# Mutants of a minibinder designed against bacterial dihydrofolate reductase

Target, bacterial dihydrofolate reductase: MIGLIVARSKNNVIGKNGNIPWKIKGEQKQFRELTTGNVVIMGRKSYEEIGHPLPNRMNIVVSTTTEYQGDNLVSVKSLEDALLLAKGRDVYISGGYGLFKEALQIVDKMYITEVDLNIEDGDTFFPEFDINDFEVLIGETLGEEVKYTRTFYVRKNELSRFWI

Starting minibinder: MKVIQLFKQIFILIVKIVKEPPSNVKFLKSLLNYLLKQLRKEIDVEEAKKYFEKLKEKLREFFKKKGEELEKKAVDLADELFEEFKKNQ

Backbone model:
């Protein structure tokens, strides 16, 4: 199973200067719950912004320049190689832009947190994709100061067509 | 139309939940409960009963070639959802 996890603003911003430009209590809880015991695939820049491998999961870093190795940490040169290495496991692509753009062509499902903000000075955006390729399941709007909605995208296939 | 779409989404979630490890399904179950909440706004218990029977028929059909154990889990989850639907009316 190939999944993708991201939080984005109404104007499609996912980052500014290597930081998340909003503050949501418990924002990382869903990410941790989904990825613990599984595989996280991220780009070099995203990994370096975190600065260490995420605990209790396999970290695969896609990089053509820098190599990484350690406990639960390996680098590969392409998304294709990362997916081959993780064959038979649940994988979650966590960014950045370039990796998201490649992943959008192949993911089975996406966990997108829709943050109810417009971000004026964002420098990193989620790539455009054809929403009609997915069945979109919209959850409850939550949050106190910053409102957000957890949304689940499932790629249309025989399953979604089976129900008339 | 909204009811039919809600049941389509419930069907999709049930199929995903029964195939996933327990650690991966917490959000999917919370989403499923939210869909039940929306469903309660649209239909009553008697009408819901008819849709849940159709949901179970579709789940049995989907899993017929995929394993009796998964089929039972899916049908059992649908029954659990209907019991939850009834409790909060």
């Amino acid at each position: 199973m190939i999944g993708l996890i991201v939080a984005r603003s109404k104007n499609n911003v996912i980052g500014k200067n290597g930081n998340i430009p909003w503050k949501i209590k418990g924002e990382q809880k869903q990410f941790r719950e989904l990825t613990t015991g599984n595989v996280v695939i991220m780009g070099r820049k995203s990994y370096e912004e975190i600065g260490h491998p995420l605990p209790n999961r396999m970290n695969i870093v896609v990089s053509t320049t820098t190599e990484y190795q350690g406990d639960n940490l390996v680098s590969v040169k392409s998304l294709e190689d990362a997916l081959l290495l993780a064959k038979g496991r649940d994988v979650y692509i966590s960014g950045g832009y370039g990796l998201f753009k490649e992943a959008l062509q192949i993911v089975d499902k996406m966990y997108i947190t829709e943050v109810d903000l417009n971000i004026e000075d964002g420098d990193t955006f989620f790539p455009e994709f054809d929403i009609n390729d997915f069945e979109v399941l919209i959850g409850e709007t939550l949050g106190e100061e910053v409102k957000y909605t957890r949304t689940f995208y499932v790629r249309k296939n025989e399953l979604s067509r089976f129900w008339i | 139309m909204k009811v039919i779409q809600l049941f389509k989404q419930i069907f999709i979630l049930i199929v995903k939940i029964v195939k996933e490890p327990p650690s991966n399904v917490k959000f999917l179950k919370s989403l499923l409960n939210y869909l039940l909440k929306q469903l309660r706004k649209e239909i009553d218990v008697e009408e819901a009963k008819k849709y849940f029977e159709k949901l179970k028929e579709k789940l049995r059909e989907f899993f017929k070639k995929k394993g009796e154990e998964l089929e039972k889990k899916a049908v059992d989850l649908a029954d659990e959802l209907f019991e939850e639907f009834k409790k909060n009316q």

All structures and binding effects were computed rather than measured.

## 1. F7M, Q9N and N24K

F7M, Q9N and N24K in the binder were together predicted to favor binding. In a binder loop, Asn24 had hydrogen-bonded to target Asn38 and Asp90, whereas the longer Lys24 reached the backbone of target Glu33 and Thr36. In helix 1, Met7 retained the contact with target Trp163, and Asn9 stayed against target Leu137 but lost a hydrogen bond to the Val136 backbone. Lysine's amine suits backbone carbonyls, although its contribution was not isolated. This mutant became the template for further mutations.

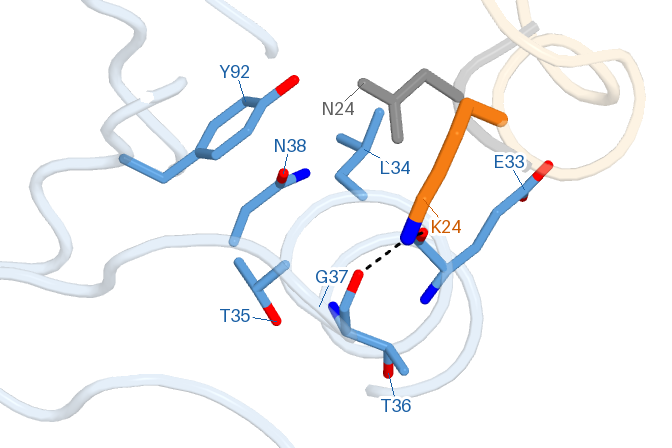
N24K near target Glu33, Thr36 and Asn38, with the old side chain gray, the new one orange and target residues blue. The close-ups each come from a single predicted structure, whose polar contacts are dashed; the description keeps to bonds found in a majority of the models.

## 2. K8H and K24R

The K8H/K24R mutant had much lower predicted affinity than the template. Binder Lys8 had formed a salt bridge with target Glu135 and lain against Trp163. The shorter, mostly uncharged His8 made a hydrogen bond in place of that bridge and lost Trp163. Arg24 traded the backbone hydrogen bonds for a salt bridge with target Asp90, so preserving charge did not preserve the contacts.

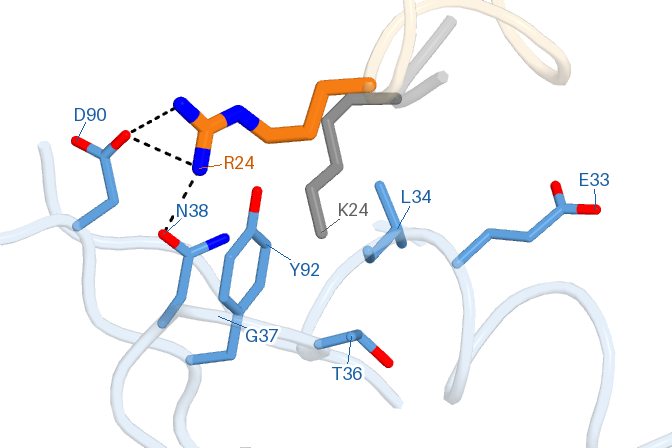
K24R with target Glu33, Thr36 and Asp90.

## 3. E20D and L31M

The modelled grip of the E20D/L31M mutant was far looser than the template's. Binder Asp20 kept the salt bridge with target Lys109 and avoided the like charge of Asp90, while Met31 in helix 2 added target Phe152 to its Leu137 contact. These apparent gains did not explain the result. Losses elsewhere, including the hydrogen bond from binder Lys24 to target Glu33, may have mattered more.

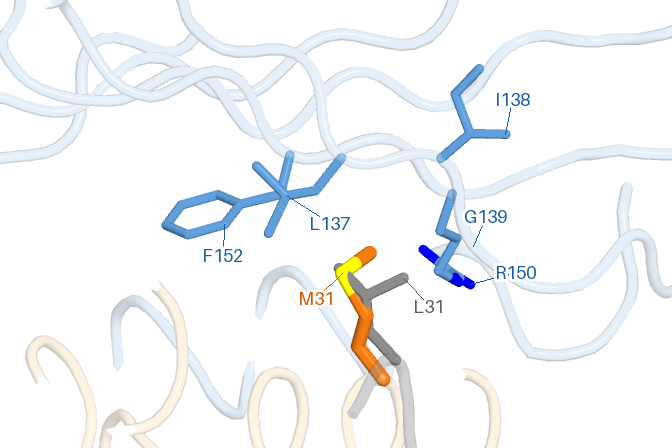
L31M with target Leu137 and Phe152.

## 4. M7W, N9Y and K24L

M7W, N9Y and K24L were predicted to disfavor binding strongly. Binder Trp7 still met target Trp163, and Tyr9 restored the hydrogen bond to the target's Val136 backbone. Leu24 rested against target Leu34 and Tyr92, but its nonpolar side chain could not replace lysine's hydrogen bonds. That loss was a plausible cause, though the two bulkier aromatics could also have contributed.

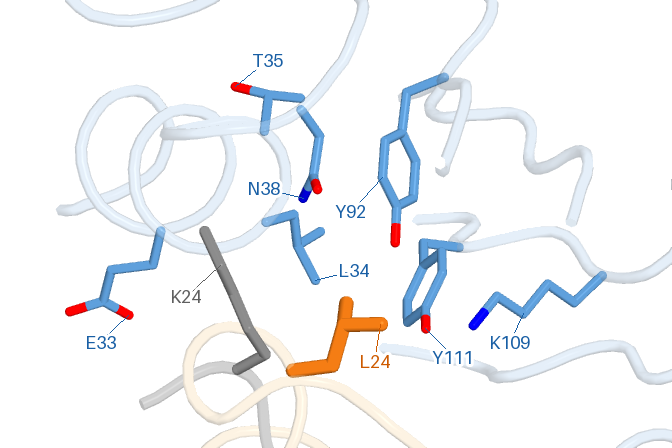
K24L with target Glu33, Leu34 and Tyr92.

## 5. K24Y and L55Y

Predicted affinity was much lower for K24Y/L55Y than for the template. The mutant could not be placed reliably on the target, leaving its contacts unknown. Rigid rings had replaced both the binder lysine that reached the target backbone and the helix 3 leucine beside target Trp163, and either may have fitted poorly.

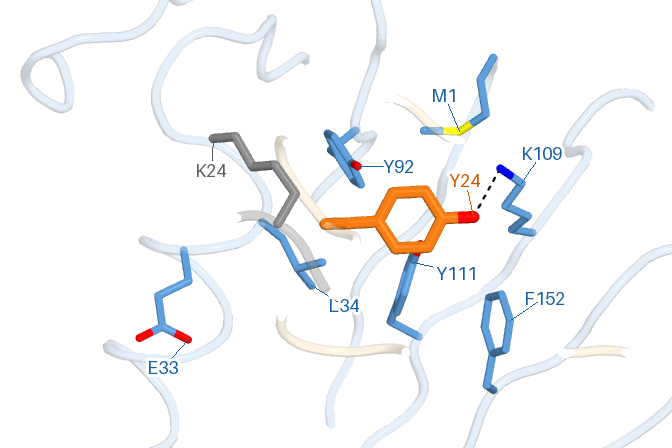
K24Y with target Glu33, Leu34 and Tyr92.

## 6. S23D and K26G

With S23D and K26G, the binder's predicted grip was tighter than before. Loop residue 23 only grazed target Glu33, whether serine or aspartate. In helix 2, Gly26 gave up lysine's side-chain contact with Glu33 but kept its backbone hydrogen bond, and the backbone of binder Phe27 added another. Removing the side chain may have let the start of the helix settle against this carboxylate. Both mutations entered the template.

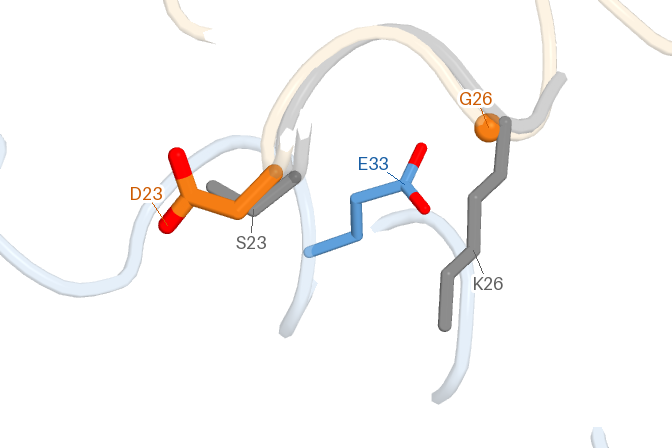
K26G and S23D with target Glu33.

## 7. K2S, Y34A and F62Y

The combination of K2S, Y34A and F62Y strongly disfavored binding in the prediction. Binder residue 2 had no stable target contact in either form. Tyr34 in helix 2 had covered target Gly139 and Glu140, whereas Ala34 reached only Glu140. Tyr62 in helix 3 remained against target Leu159 and Phe162 but brought a hydroxyl to this nonpolar patch. Either the smaller side chain or the added polarity could have been costly.

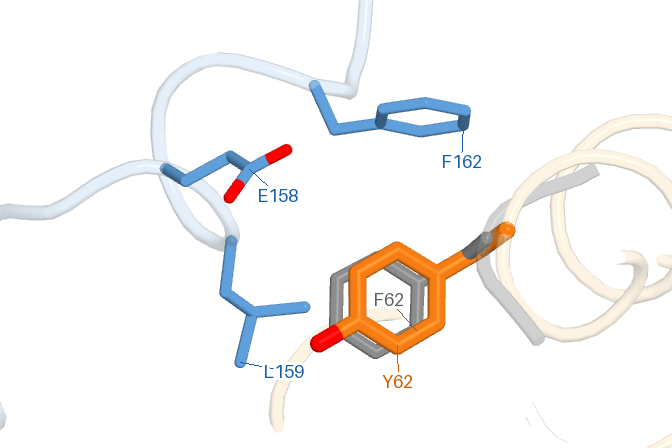
F62Y with target Glu158, Leu159 and Phe162.

## 8. L13I and F27N

L13I/F27N fell far below the template in predicted affinity. Binder Phe27 had lain against target Tyr111, Arg150 and Phe152, a strand surface well suited to an aromatic ring. Asn27 lost that surface and hydrogen-bonded to target Gln30 instead, probably a poor exchange. Ile13 in helix 1 also lost target Phe152, so the two effects could not be separated.

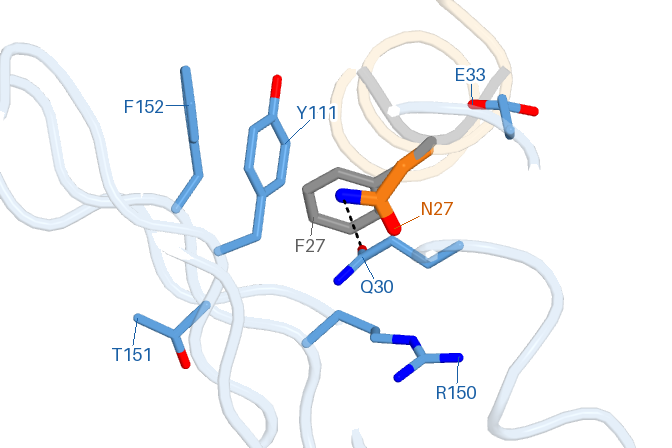
F27N with target Gln30, Tyr111, Arg150 and Phe152.

## 9. L13Y, E61P and K66R

The L13Y/E61P/K66R mutant was expected to hold the target much more loosely, and no dependable binding position emerged. Tyrosine may have crowded the space that binder Leu13 occupied beside target Leu137 and Phe152. Proline, lacking a backbone hydrogen-bond donor, may have distorted helix 3 where Glu61 met target Phe162. Binder Lys66 had only brushed target Glu158.

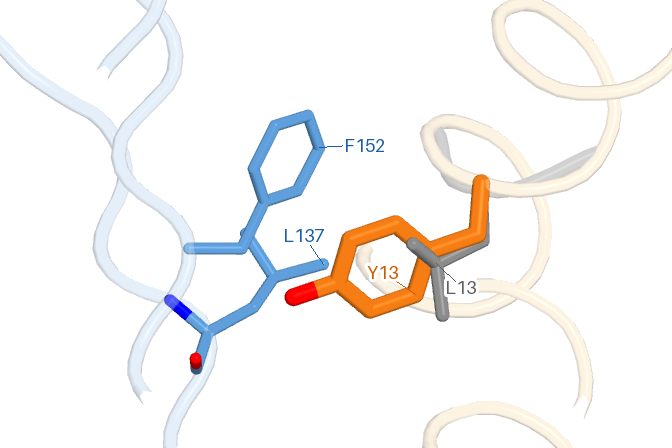
L13Y with target Leu137 and Phe152, the mutant overlaid on the template's pose.

## 10. L55M and E61F

L55M and E61F in binder helix 3 had a roughly neutral predicted influence on binding. Met55 met target Trp163 as leucine had, and Phe61 met target Phe162 as glutamate had. Neither found a new partner, consistent with tolerance without benefit. The template was retained.

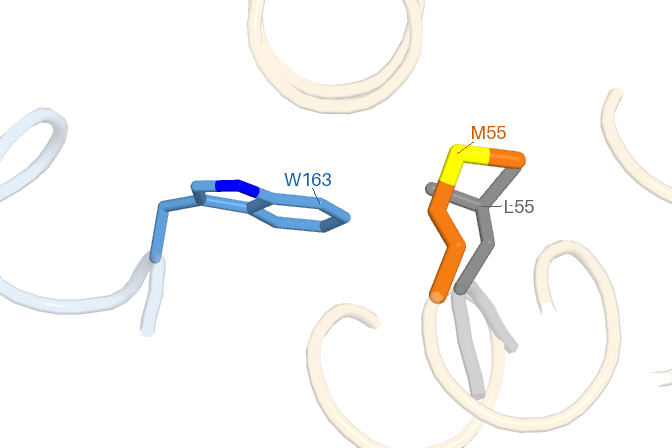
L55M with target Trp163.

## 11. K58L and E61F

K58L/E61F showed much lower computed affinity than the template, and its placement on the target was uncertain. Binder Lys58 had lain against target Phe162 and Trp163. Because E61F had been tolerated alongside L55M, K58L was the likelier cause. Lysine's long chain can line aromatic rings while its charge stays in water, which branched leucine may not have reproduced.

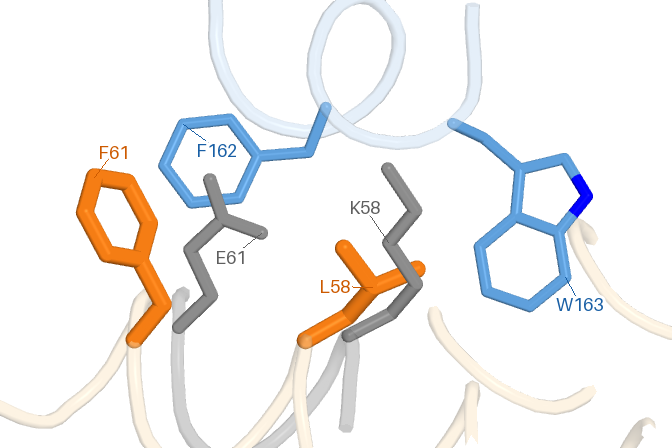
K58L and E61F with target Phe162 and Trp163.

## 12. L31I and E84N

The modelled grip of L31I/E84N was tighter than the template's. Binder Ile31 kept leucine's contacts with target Leu137 and Phe152 and added Gly139 and Thr151. Nearby, binder Phe27 gained target Thr151 and Leu28 gained Tyr111, although the backbone hydrogen bonds from helix 2 to target Glu33 disappeared. Residue 84 in helix 4 had no lasting target contact, so a better fit of isoleucine against the strands was the likelier explanation. This mutant became the template.

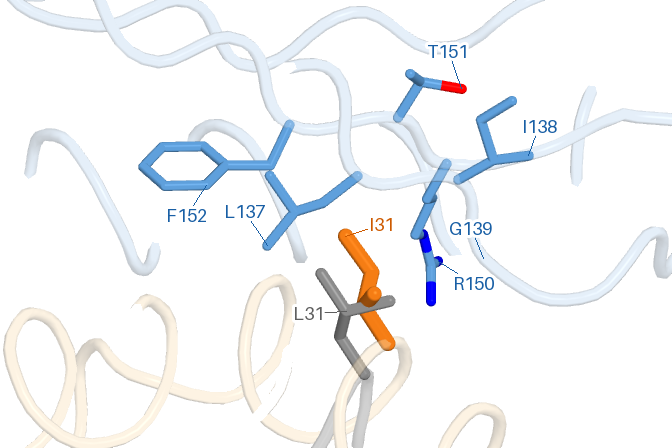
L31I with target Leu137, Gly139, Thr151 and Phe152.

## 13. F27S and E80K

F27S and E80K were predicted to disfavor binding strongly. Binder Ser27 hydrogen-bonded to target Gln30 but lost the ring's contacts with Tyr111, Arg150, Thr151 and Phe152. Binder Ile31 also lost target Thr151 and Phe152. Residue 80 made no consistent target contact, so the result pointed to the missing ring, as with F27N.

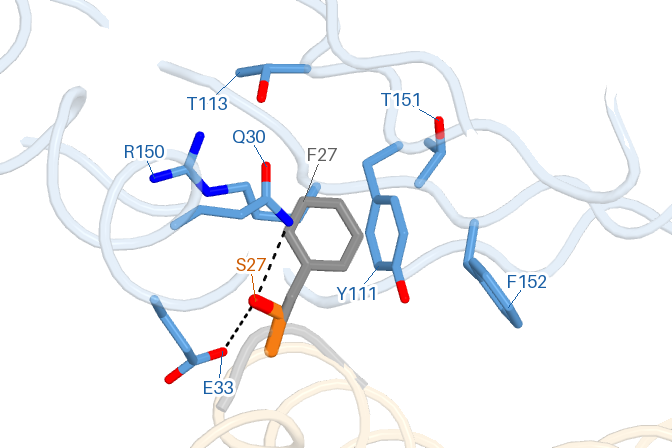
F27S with target Gln30, Tyr111, Arg150 and Phe152.

## 14. M1Q and Y51R

The predicted affinity of M1Q/Y51R was similar to the template's. Neither the binder's first residue nor residue 51 in helix 3 engaged the target steadily before or after mutation, which probably explained the tolerance. Neither change was kept.

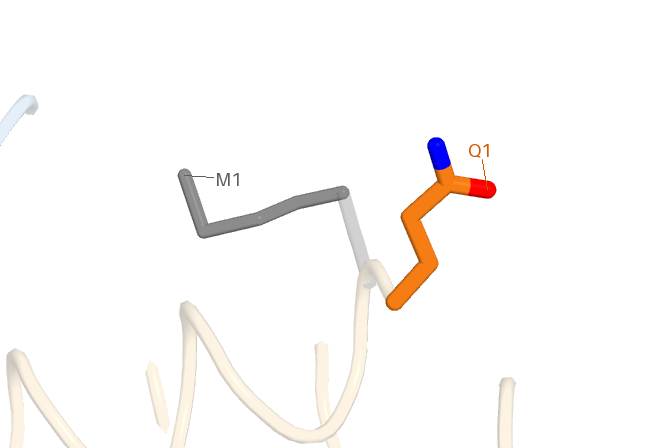
M1Q, with the old binder overlaid on the new pose and no target residue close enough to draw.

## 15. F27S, Y34A and F62Y

The F27S/Y34A/F62Y mutant's predicted grip was looser than the template's. Binder Ser27 again exchanged the target's strand surface for a hydrogen bond to Gln30, while Ala34 and Tyr62 kept their predecessors' target partners. The decline was milder than in the earlier mutants carrying these mutations. The contacts did not clearly explain why, and the penalties did not appear to be additive.

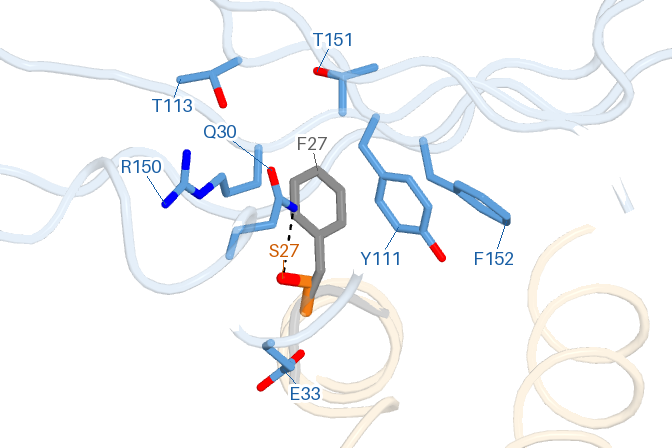
F27S with target Gln30, Tyr111, Thr151 and Phe152.

## 16. I31T and K58D

I31T and K58D strongly disfavored predicted binding, and the complex could not be modelled with confidence. Threonine kept the branching of binder Ile31 but was smaller and polar, probably a poor match for target Leu137 and Phe152. Aspartate replaced the long chain of binder Lys58 with a short, negative one where it had met target Trp163. Either could have been responsible.

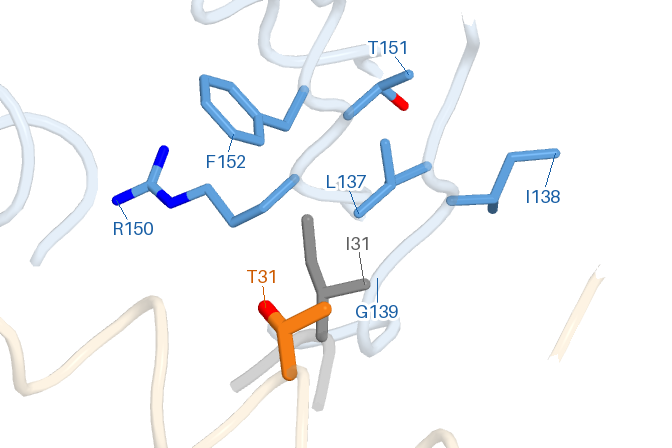
I31T with target Leu137, Thr151 and Phe152.

## Final design and target preferences

The best design was mutant 12, which carried F7M, Q9N, S23D, N24K, K26G, L31I and E84N. Its interface was modelled with confidence, and its predicted binding was far better than that of the starting design.

Final minibinder: MKVIQLMKNIFILIVKIVKEPPDKVGFLKSILNYLLKQLRKEIDVEEAKKYFEKLKEKLREFFKKKGEELEKKAVDLADELFENFKKNQ

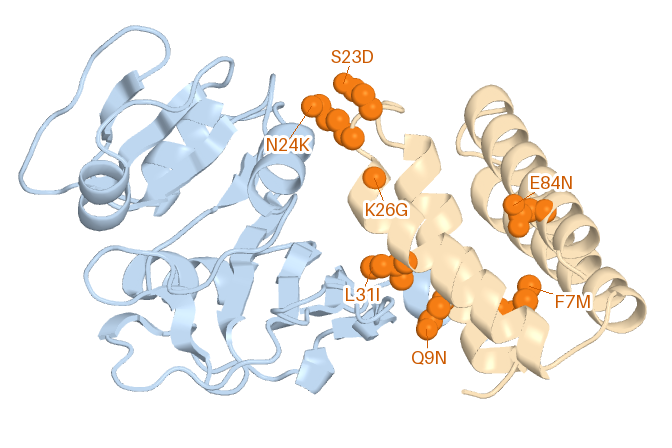
The final complex, with the target pale blue, the binder pale orange and side chains differing from the start shown as orange spheres.

The predictions favored nonpolar coverage of two target surfaces. The strand face around Tyr111, Leu137 and Phe152 was covered by binder Leu13, Phe27, Leu28 and Ile31, with an aromatic ring preferred at 27 and a branched hydrophobic side chain at 31. The helical patch of Leu159, Phe162 and Trp163 was covered by binder Met7, Phe11, Ile12, Val15, Leu55 and Phe62, together with the long chain of Lys58.

Around these surfaces, the favored design used lysine at 24 to reach the target backbone and a small glycine at 26. Binder Lys8, Glu20 and Lys37 formed salt bridges with target Glu135, Lys109 and Glu140, respectively.

The predictions argued against small polar residues at binder positions 27 and 31, replacement of Lys24 or Lys58, tyrosine at 13 or 55, and proline in helix 3. Every mutant combined several mutations, so these position-specific preferences remained inferences.